# Shaping a minibinder against ComFB

The target was late competence development protein ComFB, or possibly one domain of it.

Target sequence: MYVVKNLMEEVVQKYYEKIIDELDVCKCEKCKADVMALALNRLPPRYCVTEEGKMYVKLKELEIQFEIDIIAALAAAAYIVKNNMRHEERDCKNEM

Starting binder sequence: SRRRRKRRLARRAKREARRRVRRARRRLGMSEEELEQAIEIAERMVDRFVALGLEEALEYFLEFLDKNPDVIVRLARRVIRER

Structure prediction before any mutation:
């Protein structure tokens, strides 16, 4: 019943979905995973103990400072994926 | 030093971010309070890029602000609403 989770994984994914279209970066599964990993590695983890279903309410109460950090980390990650060491991987841009 | 160089880059990027948010005020219908909050948020994001050692992405972020100021304005409106 009790599960230890890093809250940031769920929160960062929620923000990714909200802003990815505005970031002008490939949305394929590989590029999504790269953006998520880069952003999460630049954010402090927030481990919590959860009972299933209760974690959702806590997400709505995140402070604005954490939201700012998450958006900045996602934008920076998108930059890295779009323009730097991931050029060879951009062949997945077509998502076929 | 690296620390002094980072501070100079941050100050310059914050000036640019302020200009870009101010240019969006009329287009997005921001009140004075909303504008002030949006500027603060943009400046905090610049500080975050520098803290993460991603100074090379600052120009990308400034371009993002020009094209998509709505993200910052939505955060500013949320901050004001949740006071």
């Amino acid at each position: 019943m009790y599960v230890v989770k890093n809250l940031m994984e769920e929160v960062v994914q929620k923000y990714y979905e909200k802003i990815i279209d505005e970031l002008d970066v490939c949305k394929c599964e590989k590029c999504k995973a790269d953006v998520m990993a880069l952003a999460l590695n630049r954010l402090p983890p927030r481990y919590c103990v959860t009972e299933e279903g209760k974690m959702y309410v806590k997400l709505k109460e995140l402070e604005i400072q954490f939201e700012i950090d998450i958006i900045a980390a996602l934008a920076a990650a998108a930059y890295i994926v779009k323009n730097n060491m991931r050029h060879e991987e951009r062949d997945c841009k077509n998502e076929m | 030093s690296r620390r002094r160089r980072k501070r100079r880059l941050a100050r310059r990027a914050k000036r640019e971010a302020r200009r870009r948010v101010r240019r969006a005020r009329r287009r997005l219908g921001m009140s004075e309070e909303e504008l002030e909050q949006a500027i603060e948020i943009a400046e905090r994001m610049v500080d975050r890029f520098v803290a993460l050692g991603l100074e090379e992405a600052l120009e990308y972020f400034l371009e993002f602000l020009d094209k998509n100021p709505d993200v910052i304005v939505r955060l500013a409106r949320r901050v004001i609403r949740e006071r």

All structures and effects on binding were inferred by computation, and none was measured.

## The central helices

The first mutant gave the binder isoleucine in place of Phe49, glycine in place of Glu56 and phenylalanine in place of Tyr60. Predicted affinity rose sharply, and this became the template, the design on which further substitutions were made. Tyr60 had rested only against target Tyr79, whereas Phe60 also reached target Leu23, Asp24, Ala75, Ala78 and Lys82. Losing the hydroxyl may have let the ring settle into this largely nonpolar patch. Gly56 formed a backbone hydrogen bond to target Tyr79, while Ile49 gave up most of Phe49's contact. No substitution could be credited alone.

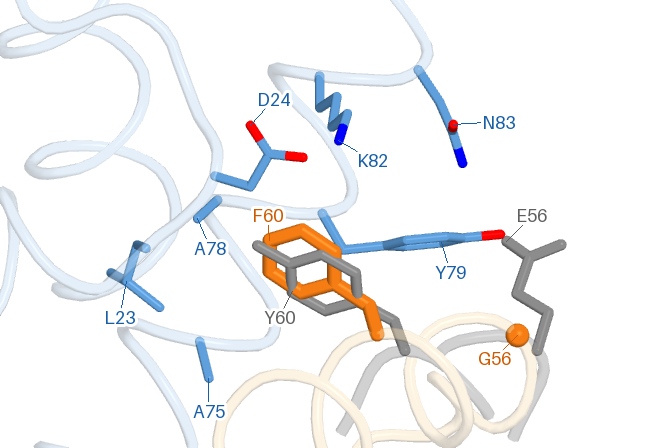
Phenylalanine in place of Tyr60 and glycine in place of Glu56 near target Leu23 and Tyr79, with old side chains gray, new ones orange and target residues blue. Only one of the repeated predictions is pictured each time, with dashes for its possible hydrogen bonds; the text goes by what most predictions agree on, which may be fewer bonds.

With tyrosine in place of Ile49, methionine in place of Gly56 and histidine in place of Phe64, the binder was predicted to stick far worse than the template. Phe64 had lain against target Glu22 and Leu23, but the mutant could not be placed reliably, leaving the cause open.

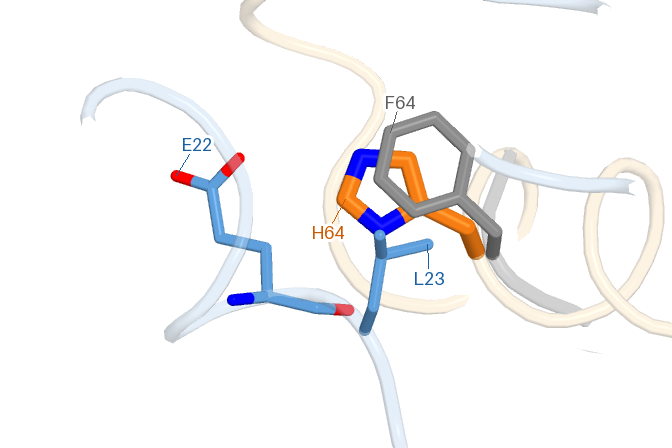
Histidine in place of Phe64, overlaid on the template's pose, near target Glu22 and Leu23.

For isoleucine in place of Met45, phenylalanine in place of Ile49 and methionine in place of Phe64, expected binding was much weaker. Ile45 kept its partners, and Met64 traded target Glu22 for Ile19. Phe49 regained target Ala75 and Ala76, but binder Gly56, Ala57 and Phe60 each lost a contact, so the bulky ring may have displaced the neighbouring helix.

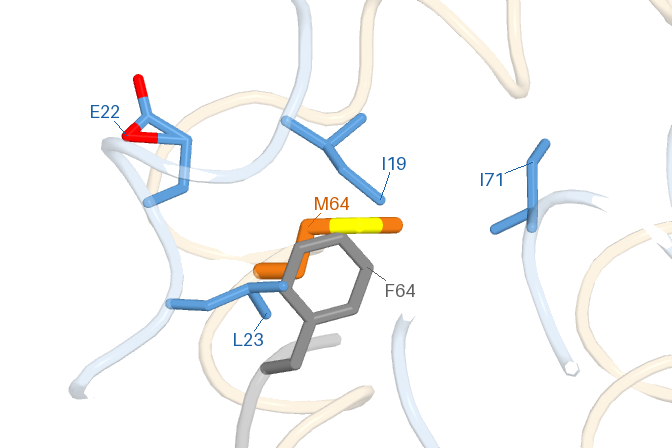
Methionine in place of Phe64, with target Ile19, Glu22 and Leu23.

Putting lysine in place of Arg48, phenylalanine in place of Ala57 and isoleucine in place of Phe64 greatly reduced predicted binding. Arg48 had formed a salt bridge with target Asp69, and little Ala57 had nestled against target Ala76 and Tyr79. No dependable arrangement emerged to show which change mattered.

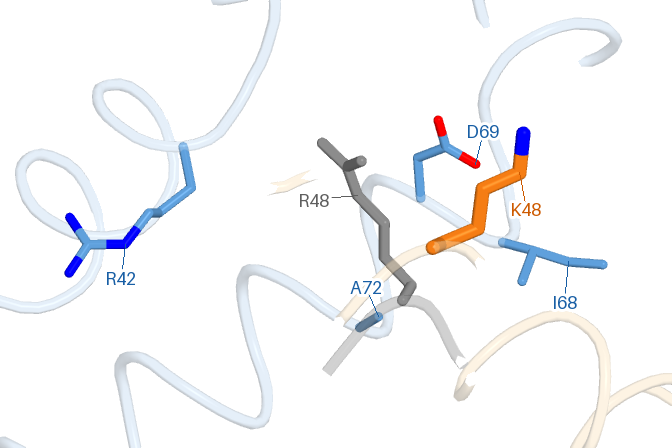
Lysine in place of Arg48, with target Arg42 and Asp69.

The mutant with valine in place of Arg44 and tyrosine in place of Phe64 was a much weaker binder in the prediction. Arg44 had leaned on target Ile68, which a short valine might struggle to reach, but the modelled complex was too uncertain to tell.

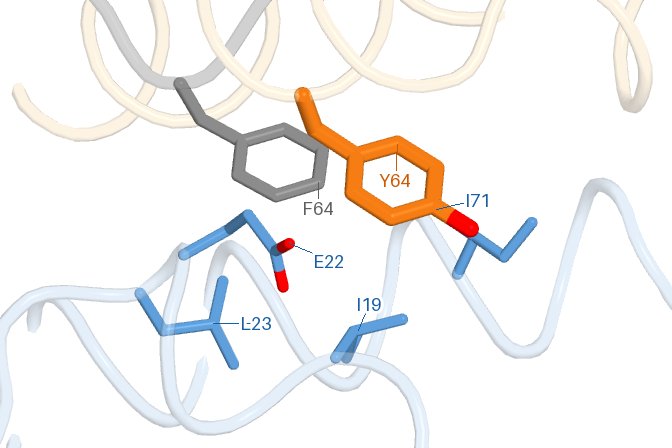
Tyrosine in place of Phe64, with target Ile19, Glu22 and Leu23.

Next came tyrosine in place of Phe60 and lysine in place of Arg78; computed binding was greatly diminished. These chemically modest changes affected the ring beside target Tyr79 and a salt bridge to target Glu67. The mutant's position was unresolved, so contacts offered no explanation.

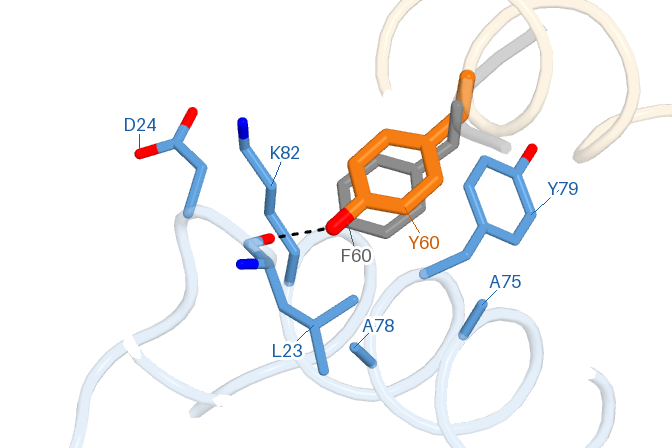
Tyrosine in place of Phe60, with target Leu23, Asp24 and Tyr79.

With tryptophan in place of Arg44, isoleucine in place of Phe64 and serine in place of Asp70, predicted affinity fell steeply. Trp44 and Ser70 made new hydrogen bonds to target Gln65 and Glu22, respectively. However, Ile64 only grazed Phe64's former partners, and binder Met45 and Arg48 lost target Ala72. The added bonds apparently could not offset looser packing.

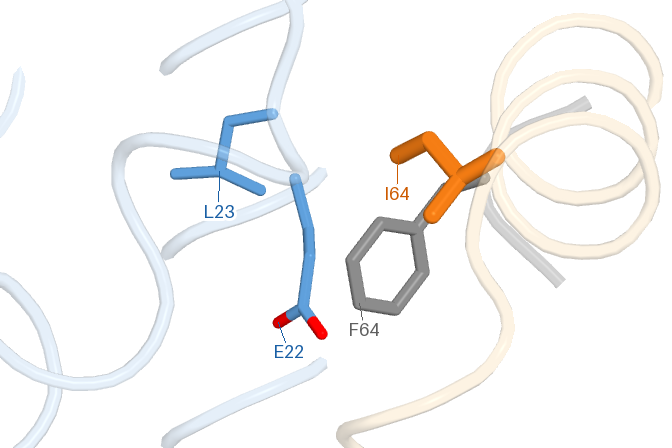
Isoleucine in place of Phe64, with target Glu22 and Leu23.

The binder bearing isoleucine in place of Met45 and tyrosine in place of Phe60 was predicted to stick about as well as the template, which was retained. Ile45 covered target Ile68, Ile71 and Ala72 just as methionine had. Tyr60 lost target Ala75 but hydrogen-bonded to the backbone of target Asp24. Tyrosine could thus be accommodated here, casting suspicion on Lys78 in the earlier pairing.

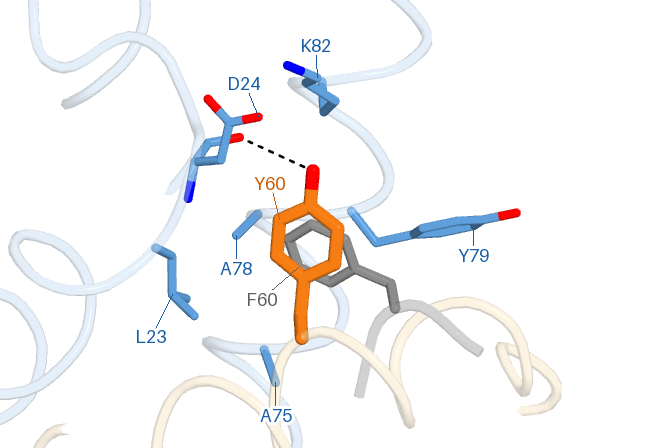
Tyrosine in place of Phe60, with target Asp24, Ala75 and Tyr79.

## Around target Arg42 and Glu67

For isoleucine in place of Met45 and glutamate in place of Leu54, expected binding was stronger, and this mutant became the template. Glu54, in a binder loop, kept leucine's contacts with target Arg42, Ala76 and Ile80 and added a salt bridge to that arginine. Because Ile45 again had unchanged partners, the charge pair was the likelier source of the gain.

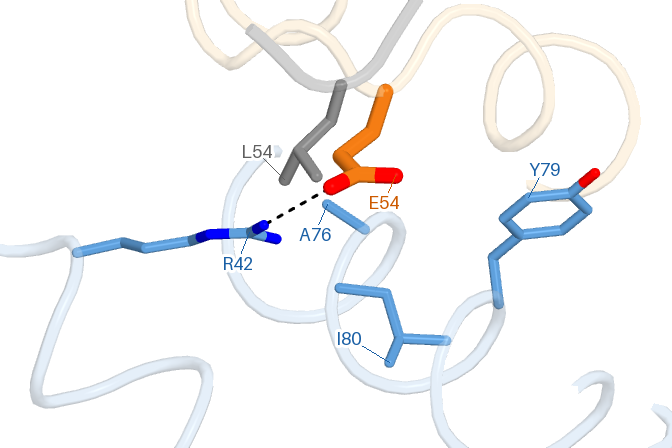
Glutamate in place of Leu54, with target Arg42, Ala76 and Ile80.

Introducing valine in place of Ile45, tyrosine in place of Arg48 and glutamine in place of Ile49 cut predicted binding drastically. The binder sat differently. The shorter Val45 lost target Ile68 and Ile71, Gln49 shifted from target Ala72 to Ala76, and uncharged Tyr48 offered target Asp69 only a hydrogen bond. Nonpolar cover and charge pairing seemed to suffer together.

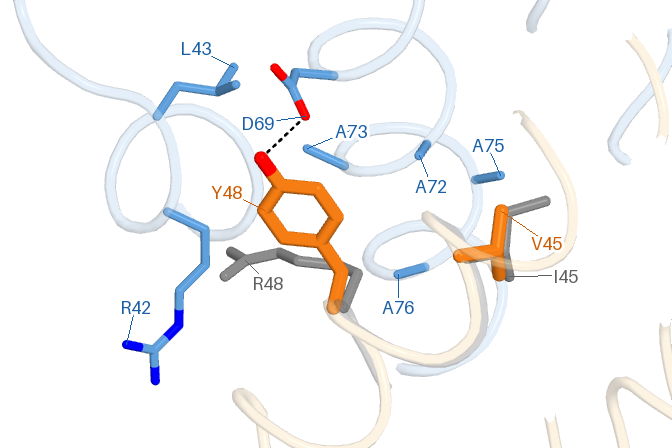
Tyrosine in place of Arg48 and valine in place of Ile45 near target Asp69 and Ala72, with the old binder overlaid on the new pose.

The mutant with leucine in place of Glu54 and alanine in place of Leu75 was modelled as a far weaker binder. Leu54 could not form the salt bridge to target Arg42, while Ala75 lost target Ile64 and scarcely reached Glu67. Either loss could have contributed.

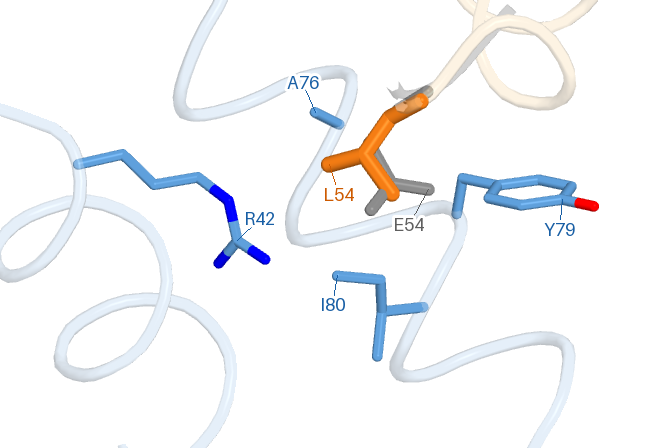
Leucine in place of Glu54, with target Arg42, Ala76 and Ile80.

Then came methionine in place of Arg44, leucine in place of Ile49 and aspartate in place of Leu75; predicted binding was sharply diminished. Leu49 added target Ala76, but Met44 lacked arginine's hydrogen bond to target Gln65. Asp75 lost target Ile64 and brought a negative charge beside target Glu67, probably causing repulsion.

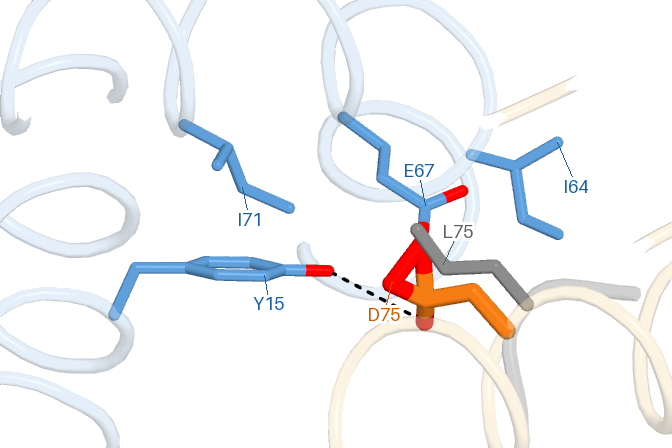
Aspartate in place of Leu75, with target Ile64 and Glu67.

## The edges of the interface

With methionine in place of Leu28 and alanine in place of Asn68, predicted affinity stayed about level, and neither was kept. Binder position 28 made no lasting contact either way. Ala68 rested against target Glu22, which asparagine had only brushed, apparently a minor difference.

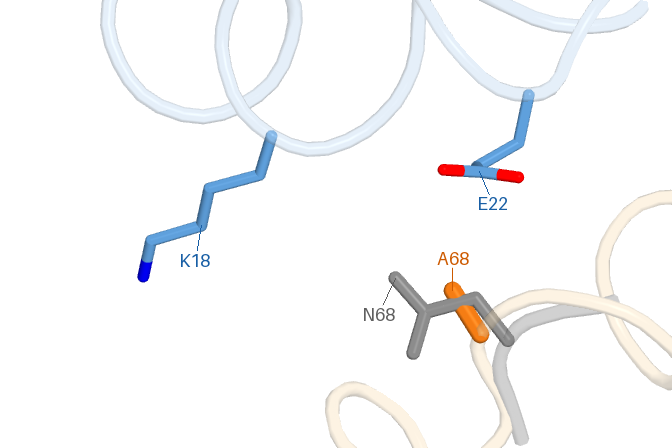
Alanine in place of Asn68, with target Lys18 and Glu22.

The binder bearing glycine in place of Ala57, tyrosine in place of Phe64 and proline in place of Arg74 was expected to stick about as well as the template, which stayed unchanged. Tyr64 kept the ring's contacts with target Ile19 and Glu22. Pro74 removed a positive charge near target Lys18, while Gly57 loosened contact with target Ala76 and Tyr79, so gain and loss may have cancelled.

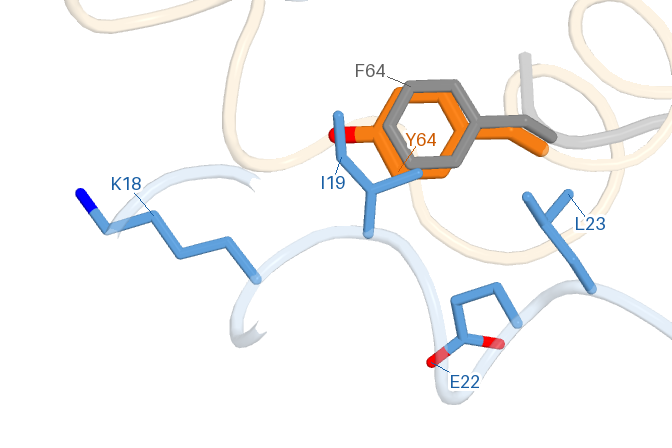
Tyrosine in place of Phe64, with target Lys18, Ile19 and Glu22.

For alanine in place of Leu52, glutamate in place of Gly56 and isoleucine in place of Val71, expected binding was weaker. Glu56 hydrogen-bonded to target Tyr79, and the binder's Ile71 met target Lys18. Ala52, however, lost leucine's hold on target Arg42 and Ala72, which may have outweighed both additions.

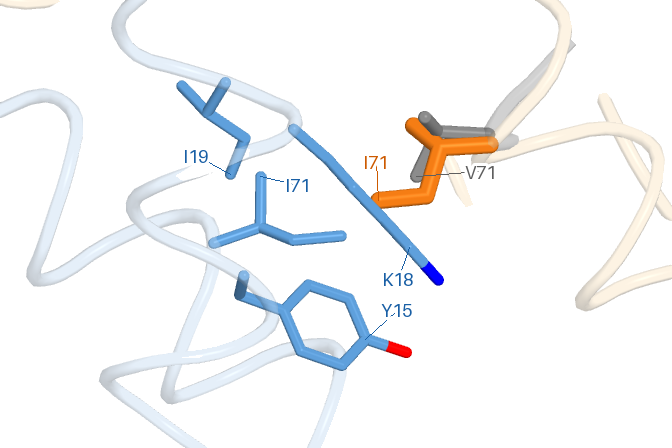
Isoleucine in place of Val71, with target Tyr15, Lys18 and Ile71.

Putting tyrosine in place of Phe64 and glycine in place of Ala76 boosted predicted binding, and this mutant became the template. Tyr64 again lay against target Ile19 and Glu22, and binder position 76 had no persistent partner before or after. Elsewhere, Phe60 regained target Asp24 and Val71 reached target Ile19, while Arg44 and Arg78 lost hydrogen bonds. The contacts did not clearly explain the gain.

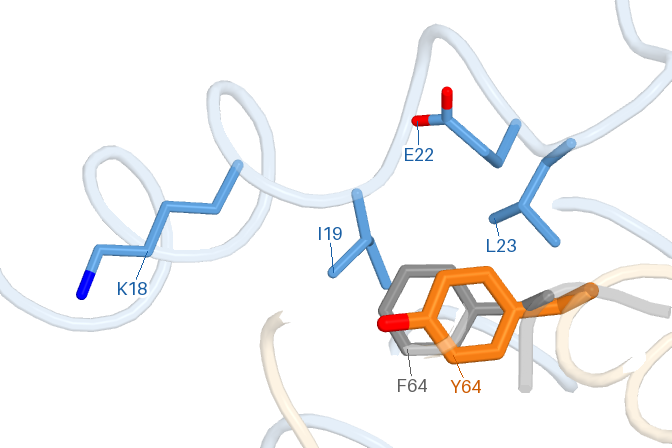
Tyrosine in place of Phe64, with target Ile19, Glu22 and Leu23.

The mutant with leucine in place of Val21 and leucine in place of Val71 was predicted to be a roughly equal binder and was not adopted. Binder position 21 remained outside the interface. Leu71 kept target Ile19 and exchanged target Lys18 for Tyr15 and Ile71, suggesting room for different nonpolar shapes.

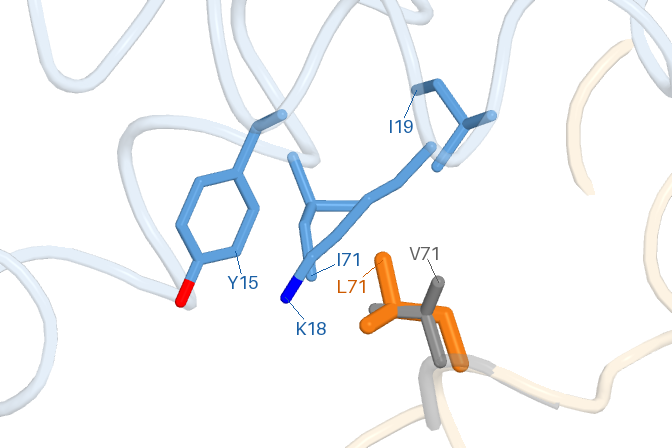
Leucine in place of Val71, with target Tyr15, Ile19 and Ile71.

Another mutant had phenylalanine in place of Arg44 and aspartate in place of Glu54; predicted binding was greatly diminished. Arg44 had covered target Ile68. Aspartate kept glutamate's charge but might have been too short to span target Arg42, Ala76 and Ile80. Without a trustworthy modelled arrangement, this remained conjecture.

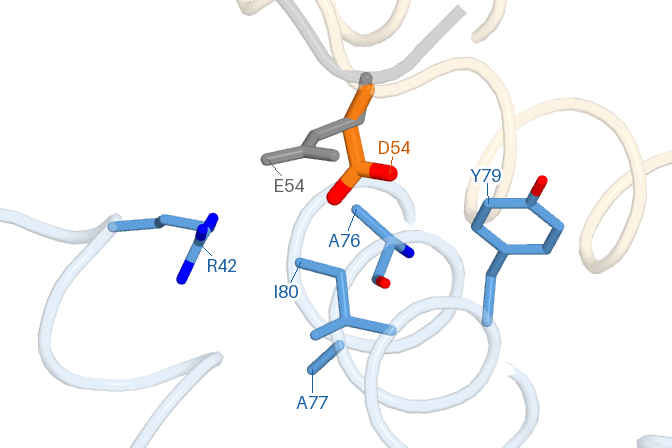
Aspartate in place of Glu54, overlaid on the template's pose, near target Arg42 and Ile80.

## The whole interface

The best design was the template that acquired Tyr64 and Gly76, also carrying Ile45, Ile49, Glu54, Gly56 and Phe60. It had a confidently modelled interface and was predicted to bind far better than the starting binder.

Final binder sequence: SRRRRKRRLARRAKREARRRVRRARRRLGMSEEELEQAIEIAERIVDRIVALGEEGALEFFLEYLDKNPDVIVRLGRRVIRER

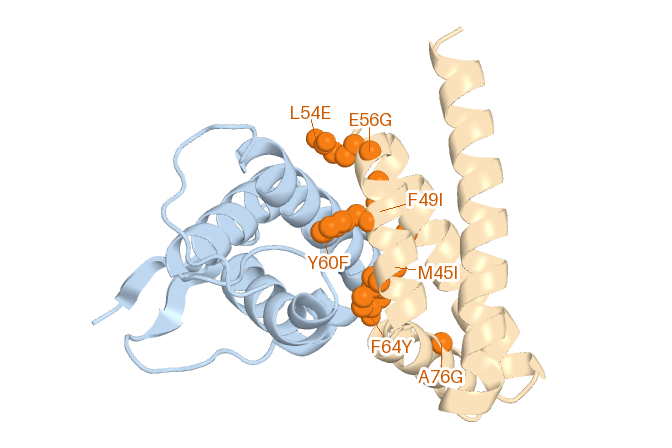
The final complex, with the target pale blue, the binder pale orange and side chains that differ from the start as orange spheres.

Substitutions always came in groups, so preferences at single positions remained inferences. The predictions favored nonpolar cover along one target helix: binder Ile41, Ile45, Ile49 and Leu52 over target Ile68, Ile71 and Ala72, and a small Ala57 against target Ala76 and Tyr79. They favored aromatic rings at binder position 60, between target Leu23 and Tyr79, and at 64, beside target Ile19 and Glu22. Around these lay three salt bridges, from binder Arg48, Glu54 and Arg78 to target Asp69, Arg42 and Glu67, respectively.

The predictions argued against replacing binder Arg44, Ile49 or the salt-bridging residues, shrinking Leu52 or Leu75, removing the ring at 64, or placing an acid beside target Glu67. Extra hydrogen bonds did not appear to compensate for lost packing.